The target is small ribosomal subunit protein bS6, from an unclassified Spirochaetota bacterium.

Target sequence: MKKYEMMVIYNTEERPLEETKTFVKDTFSSNNIKVIDEKDMGMRELAYLINKKKRGYYYLFNFEAEPASIKEMNAAFKLYKGIFKNLVLVQE

Starting nanobody, numbered sequentially along the chain: QVQLVESGGGLVQAGGSLRLSCAASESLSSVYSMGWFRQAPGPEREFVATINLVFDLIYYRNSVKGRFTISRDNAKNTVYLQMNNMKPEDTAVYYCAATRSFRVEAVEKFKYWGQGTQVTVSS

Folding the sequences together gives this model.
């Protein structure tokens, strides 16, 4: 297992916040992802790189997972309309 | 590895403004969060303002919100802190800090530090 840090941006206009939280939790469980810490960063204006005039709900996770689980998680998040974007960093 | 050089500190009267600069020795794309901490006489450095450089996510200490603005110039590998309506309690050594993490909230998560620049606000 390796340590990761991930920022996820939720689209609360497409899916209710609590639905997306449940989807993310289920995705972690399905892929044996062990959450170490999470931070609810709240609703914020989207950054220049995404869309200056829309808002997203930001969550930061620190977690442990097998590297192969990252591909499965990313694939699941890409298909779910309640998520704008995620970005994963390897922690060393 | 990453070297940070602060500039722009000095003496200012209450209500005045200063702009701090922090030049990084390498591209801002190689770090993920940067910002400013300060240390008044006393034991602790306190969070002032940070920016997640990947998502442009900006955080301010409550006592400076609305008065201070953090910004960046990628071409110059530089992060700025515009400090307006300054108060005597803003007097401190201001440190630029950086980390290769999305974390922005805790001083212990920042790995790279500048030497600090003195800011003094007279009443």
């Amino acid at each position: 297992m390796k340590k990761y840090e991930m920022m996820v941006i939720y689209n609360t206009e497409e899916r209710p916040l609590e639905e997306t939280k449940t989807f993310v939790k289920d995705t972690f469980s399905s892929n044996n992802i062990k959450v170490i810490d999470e931070k609810d960063m709240g609703m914020r204006e989207l950054a220049y790189l995404i869309n200056k005039k829309k808002r997203g709900y930001y969550y930061l996770f620190n977690f442990e997972a097998e590297p192969a689980s990252i591909k499965e998680m990313n694939a699941a998040f890409k298909l779910y309309k309640g998520i704008f974007k995620n970005l994963v960093l390897v922690q060393e | 590895q990453v070297q940070l050089v602060e500039s722009g500190g000095g003496l200012v009267q209450a209500g005045g403004s200063l702009r701090l600069s922090c030049a990084a020795s390498e591209s801002l794309s190689s770090v993920y969060s940067m910002g400013w901490f300060r240390q008044a006489p006393g034991p602790e450095r306190e969070f002032v303002a940070t920016i997640n450089l990947v998502f442009d996510l900006i955080y301010y200490r409550n006592s400076v919100k609305g008065r201070f603005t953090i910004s960046r110039d990628n071409a110059k590998n530089t992060v700025y802190l515009q400090m307006n309506n300054m108060k005597p309690e803003d007097t401190a050594v201001y440190y630029c800090a950086a980390t290769r993490s999305f974390r922005v909230e805790a001083v212990e998560k920042f790995k790279y530090w500048g030497q600090g620049t003195q800011v003094t606000v007279s009443s």

The structures are computed, not measured, as is every verdict on whether a swap strengthens binding, weakens it or leaves it alone.

The first round puts serine in place of Val104 in the binder's CDR3, a swap predicted to be neutral. Neither side chain keeps steady contact with the target. Elsewhere, salt bridges to target Glu92 appear while some contact with Met41 and Arg44 fades. Valine stays.

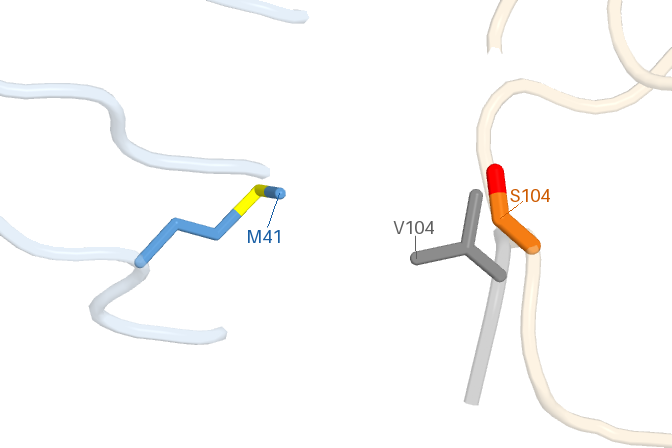
Serine in place of Val104 near target Met41, with the old side chain gray, the new one orange and target residues blue. Here and below, any dashes link polar atoms that lie close in one sampled model; only those that persist from model to model count as bonds in the text.

With leucine in place of Asn52 in CDR2, predicted binding is stronger, and this becomes the working design. Both residues only graze the target's Met7, and some contact is lost elsewhere, so the contacts offer little explanation. A modest nonpolar side chain may simply suit a methionine neighbor better than an amide does.

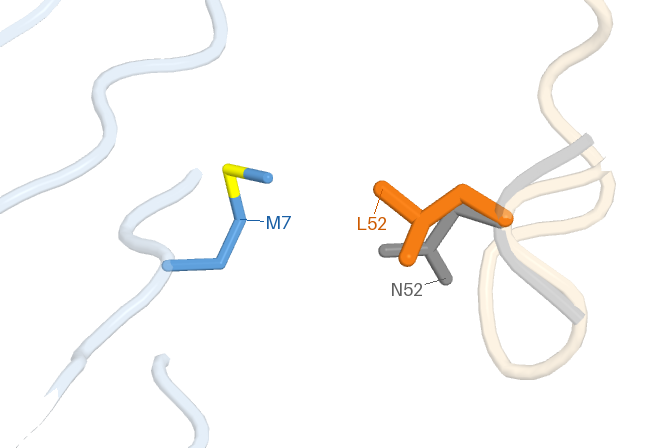
Leucine in place of Asn52, with target Met7.

Tryptophan in place of the new Leu52 underperforms in silico. The big ring rests against the target's Met7 and Met41, more than leucine manages, while binder Phe102 loses side-chain contact with target Glu5. The extra bulk may disturb the fit nearby, and leucine is kept.

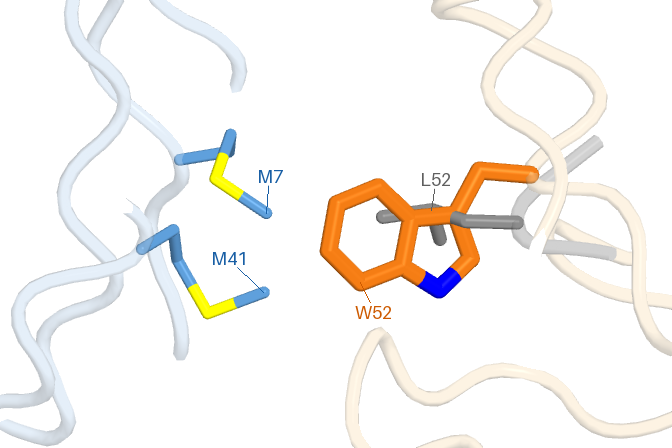
Tryptophan in place of Leu52, with target Met7 and Met41.

Next comes leucine in place of Arg103 in CDR3, which is predicted to impair binding. Arginine forms a salt bridge with the target's Asp37, hydrogen-bonds to Asn62 and lies against Leu60. Leucine keeps the Leu60 contact and shows a backbone hydrogen bond to Glu5, but has no polar tip for Asp37 or Asn62, which probably explains the loss.

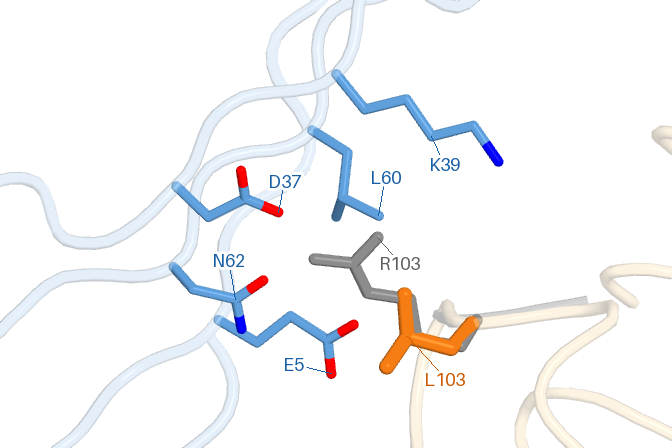
Leucine in place of Arg103, with target Glu5, Asp37, Leu60 and Asn62.

Threonine in place of Tyr112, at the end of CDR3, leaves predicted binding about the same. Neither residue has a lasting contact with the target, so the ring seems dispensable here. The working design keeps its tyrosine.

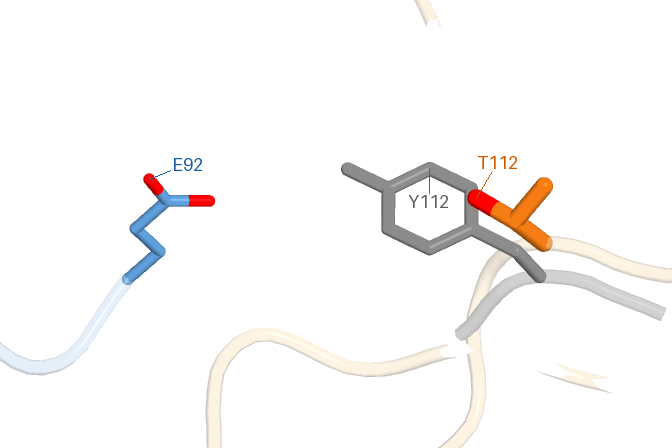
Threonine in place of Tyr112, with target Glu92.

In CDR2, serine in place of Asp56 is predicted to be neutral and is not adopted. Either side chain merely brushes Ala47 in a target loop. Alanine offers no partner for a charge, which may be why removing one matters so little.

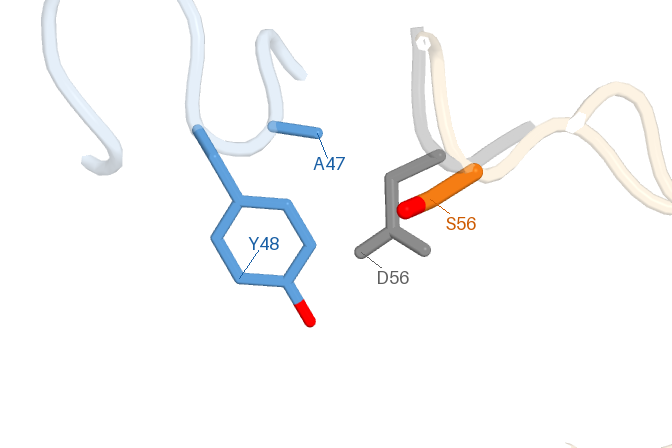
Serine in place of Asp56, with target Ala47 and Tyr48.

Lysine in place of Leu57, also in CDR2, is predicted to diminish binding sharply. Leucine nestles against the target's Arg44 and Tyr58. With lysine, the complex cannot be modelled reliably, so there are no new contacts to read. A plausible cause is the positive charge introduced beside the target's arginine.

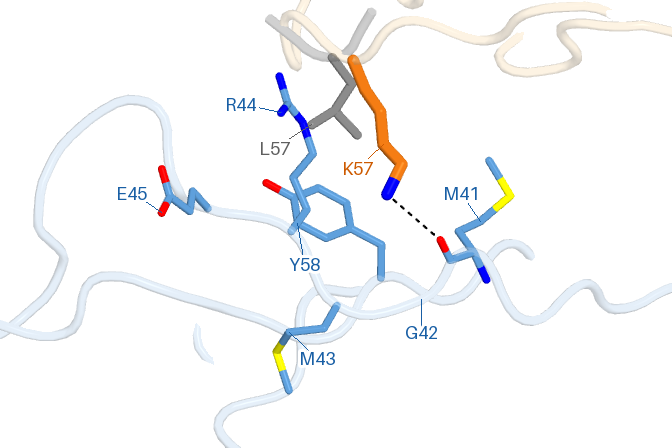
Lysine in place of Leu57, with target residues including Met41, Arg44 and Tyr58.

The next round combines isoleucine in place of Leu52, tryptophan in place of Asp56 and tryptophan in place of Ser101. Predicted binding is much weaker. The new residues at 52 and 56 only skim the target. In CDR3, Trp101 gives up serine's hydrogen bond to target Glu5 and leans on Glu5 and Gln91 instead. That lost bond is a suspect, but this round cannot separate the three swaps.

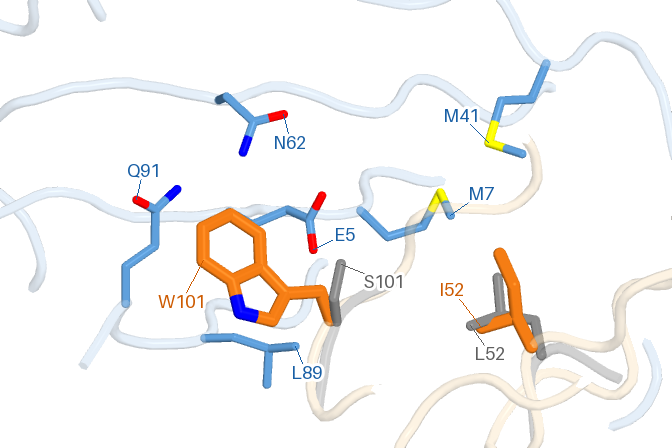
Tryptophan in place of Ser101 and isoleucine in place of Leu52, with target residues including Glu5, Met7, Met41 and Gln91.

Isoleucine in place of Leu57 is predicted to boost binding and joins the working design. It keeps leucine's contacts with the target's Arg44 and Tyr58 and also reaches Met41, even as binder Tyr59 loosens its hold on Met41 and Arg44. The two side chains have the same size and similar chemistry, so the gain probably comes from shape, with isoleucine's earlier branch fitting this patch more snugly.

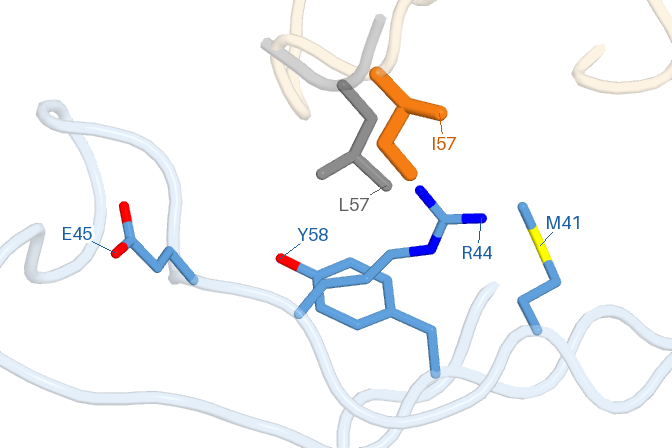
Isoleucine in place of Leu57, with target Met41, Arg44 and Tyr58.

Tryptophan in place of Phe55 in CDR2 is predicted to be strongly deleterious. Phenylalanine sits among Met7, Ile9, Tyr58 and Leu87, a hydrophobic patch on the target's strands. Tryptophan retains these contacts and adds Ala47, so lost contact cannot be the reason. The larger ring may fit only with strain.

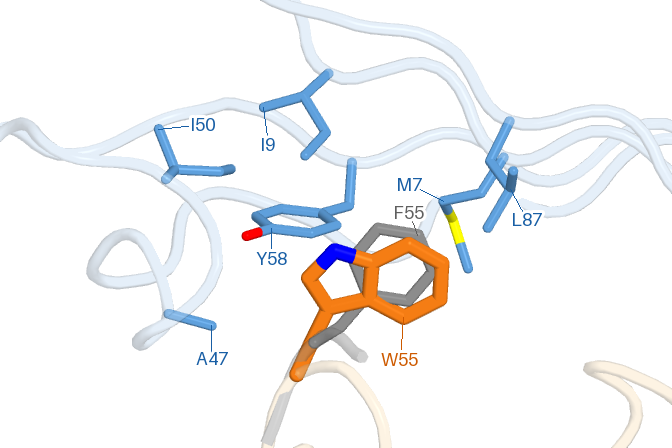
Tryptophan in place of Phe55, with target Met7, Ile9, Ala47, Tyr58 and Leu87.

A design with glutamine in place of Leu52, glutamate in place of Asp56 and tryptophan in place of Phe102 underperforms in silico. Gln52 makes only glancing contact, and Glu56 meets target Ala47 as aspartate does. In CDR3, Trp102 preserves the backbone hydrogen bond to target Glu5 and the contacts with Met6, Met7, Leu60, Leu87 and Leu89. With so little lost, the contacts do not explain the result, and no single swap can be blamed.

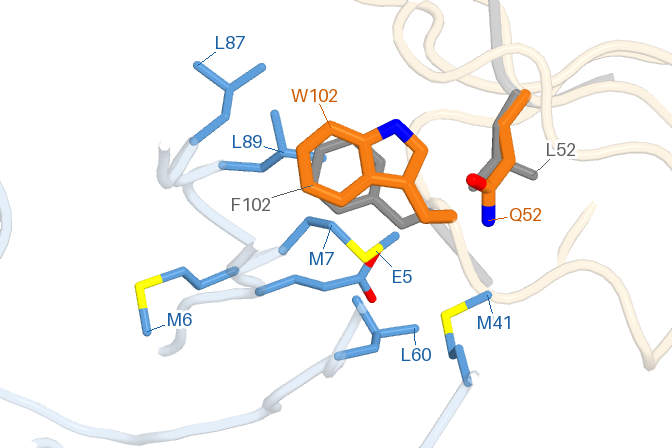
Tryptophan in place of Phe102 and glutamine in place of Leu52, with target residues including Glu5, Met7, Leu60 and Leu89.

Over in CDR1, methionine in place of Tyr32 makes no appreciable difference to predicted binding. Both rest against the target's Leu89, suggesting that nonpolar surface is enough here, with or without a ring. Tyrosine remains.

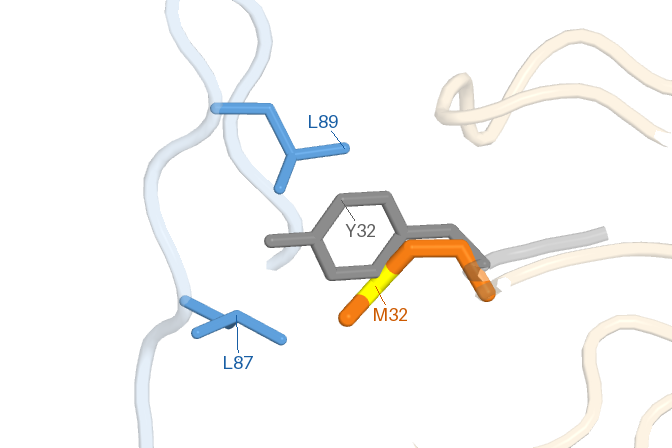
Methionine in place of Tyr32, with target Leu87 and Leu89.

Predicted binding is weaker with tyrosine in place of Ile57. Tyrosine still touches the target's Met41, Arg44 and Tyr58, and even adds hydrogen bonds to Arg44 and the Met41 backbone. Those bonds apparently cannot make up for exchanging a compact branched side chain for a long, flat one.

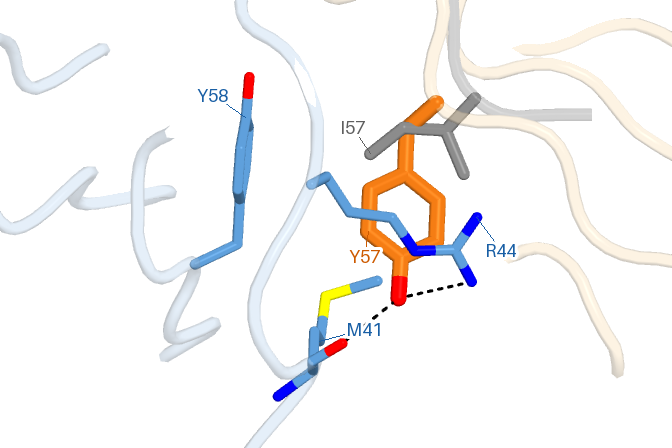
Tyrosine in place of Ile57, with target Met41, Arg44 and Tyr58.

Leucine in place of Phe55 is predicted to impair binding. It holds on to the target's Met7, Tyr58 and Leu87 but no longer reaches Ile9. Taken with the tryptophan result, this suggests a site sized for phenylalanine, which leucine underfills and tryptophan crowds.

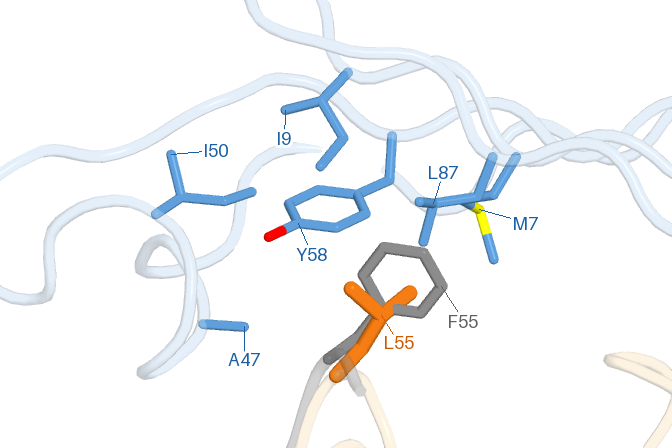
Leucine in place of Phe55, with target Met7, Ile9, Tyr58 and Leu87.

Tryptophan in place of Glu105 in CDR3 is predicted to be neutral. Glutamate's salt bridge with target Lys39 gives way to a ring lying across Lys39, Met41 and Leu60, while binder Ile57 slips off Met41. The new nonpolar contact seems roughly to offset what is lost, and glutamate stays.

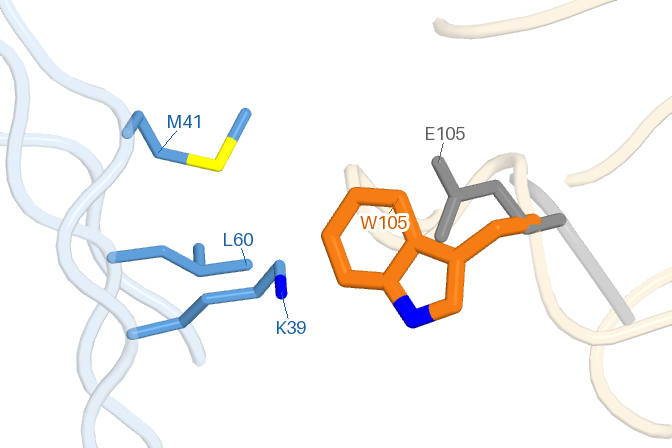
Tryptophan in place of Glu105, with target Lys39, Met41 and Leu60.

Methionine in place of Arg103 is predicted to diminish binding. It is long and flexible like arginine, yet makes only faint contact with the target's Glu5, Leu60 and Asn62. As with leucine, the Asp37 salt bridge and Asn62 hydrogen bond vanish, pointing again to the value of arginine's charged tip.

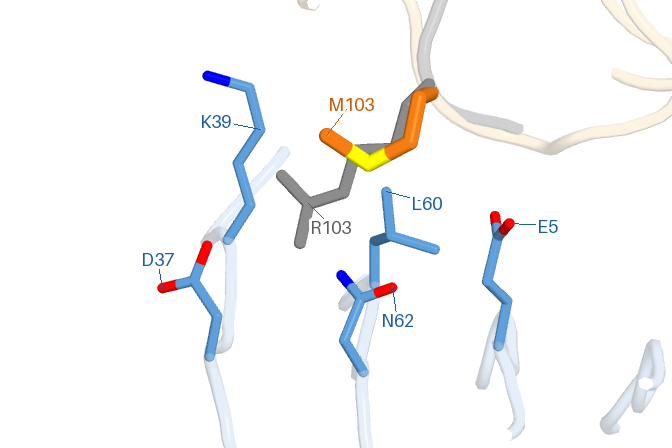
Methionine in place of Arg103, with target Glu5, Asp37, Leu60 and Asn62.

Leucine in place of Ser101 underperforms in silico by a wide margin. Serine's hydrogen bond to target Glu5 is replaced by nonpolar contact with Glu5 and Gln91. Nearby, binder Arg103 gains a salt bridge to Glu5 but loses its bond to Asn62. A greasy side chain is probably a poor neighbor for these polar residues, which also fits the earlier round containing Trp101.

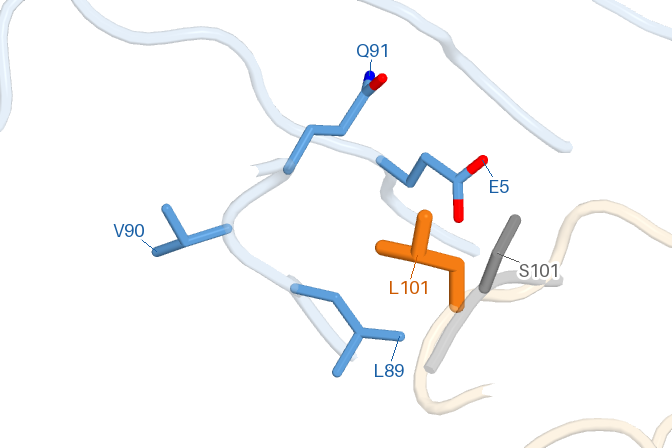
Leucine in place of Ser101, with target Glu5, Leu89 and Gln91.

Phenylalanine in place of Ile57 is predicted to be deleterious. The ring stays against the target's Arg44 and Tyr58 but loses Met41. Since tyrosine keeps Met41 and also falls short, the shared problem is more likely aromatic bulk than that particular contact.

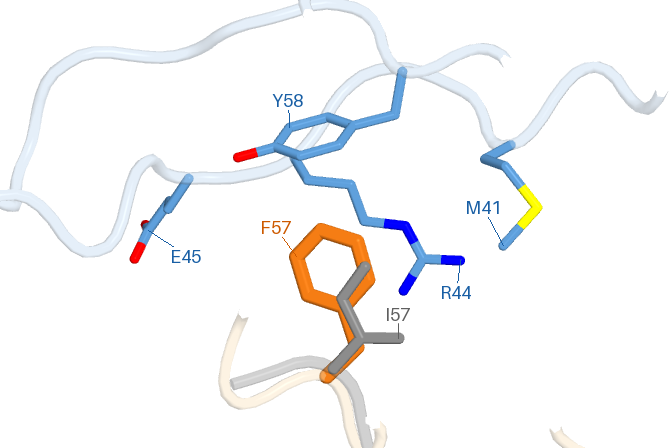
Phenylalanine in place of Ile57, with target Met41, Arg44 and Tyr58.

Asparagine in place of Asp56, alanine in place of Val104 and isoleucine in place of Val107 are together predicted to improve binding, and all three are carried forward. Asn56 gives up aspartate's contact with target Ala47, and the two CDR3 positions have no steady target contact before or after. The contacts therefore leave the gain unexplained, and no one swap can take the credit.

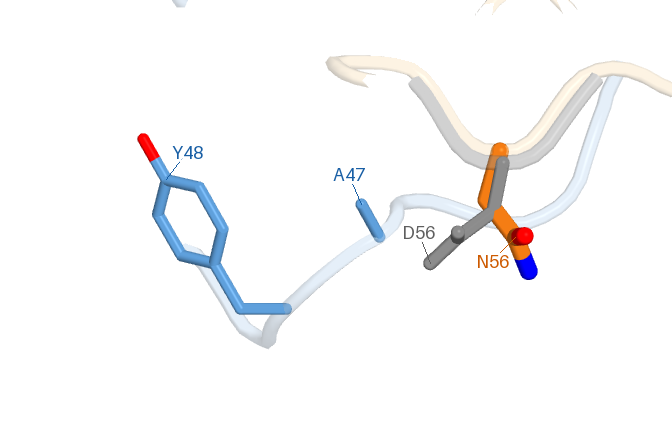
Asparagine in place of Asp56, with target Ala47 and Tyr48.

This is the best design overall. It differs from the start by Leu52, Asn56, Ile57, Ala104 and Ile107, its interface is modelled with confidence, and its predicted binding is much stronger.

Final sequence: QVQLVESGGGLVQAGGSLRLSCAASESLSSVYSMGWFRQAPGPEREFVATILLVFNIIYYRNSVKGRFTISRDNAKNTVYLQMNNMKPEDTAVYYCAATRSFRAEAIEKFKYWGQGTQVTVSS

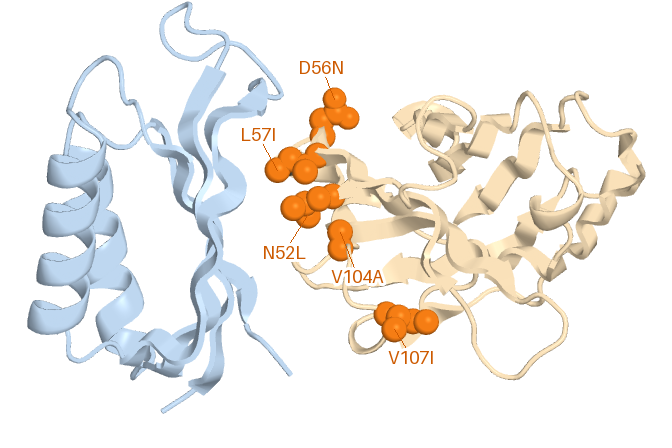
The final complex, with the target pale blue, the binder pale orange and side chains that differ from the start as orange spheres.

For this target, the predictions favor well-fitted hydrophobic side chains across its strands. Binder Phe55 and Phe102 cover the patch around target Met7 and Leu87, flanked by Tyr32 and Val54. Position 57 does best with isoleucine against the target's Met41, Arg44 and Tyr58, and position 52 with leucine. Beside this core, the favored partners are polar: Ser101 and the Phe102 backbone for target Glu5, and Arg103 for Asp37 and Asn62. Binder positions 32, 56, 104, 105 and 112 each tolerate the single swap tried there.

The predictions argue against tryptophan at 52 or 55, leucine at 55, lysine or an aromatic ring at 57, and nonpolar replacements at 101 or 103. Above all, they favor fit over sheer contact, since several larger side chains touch more of the target and still weaken predicted binding.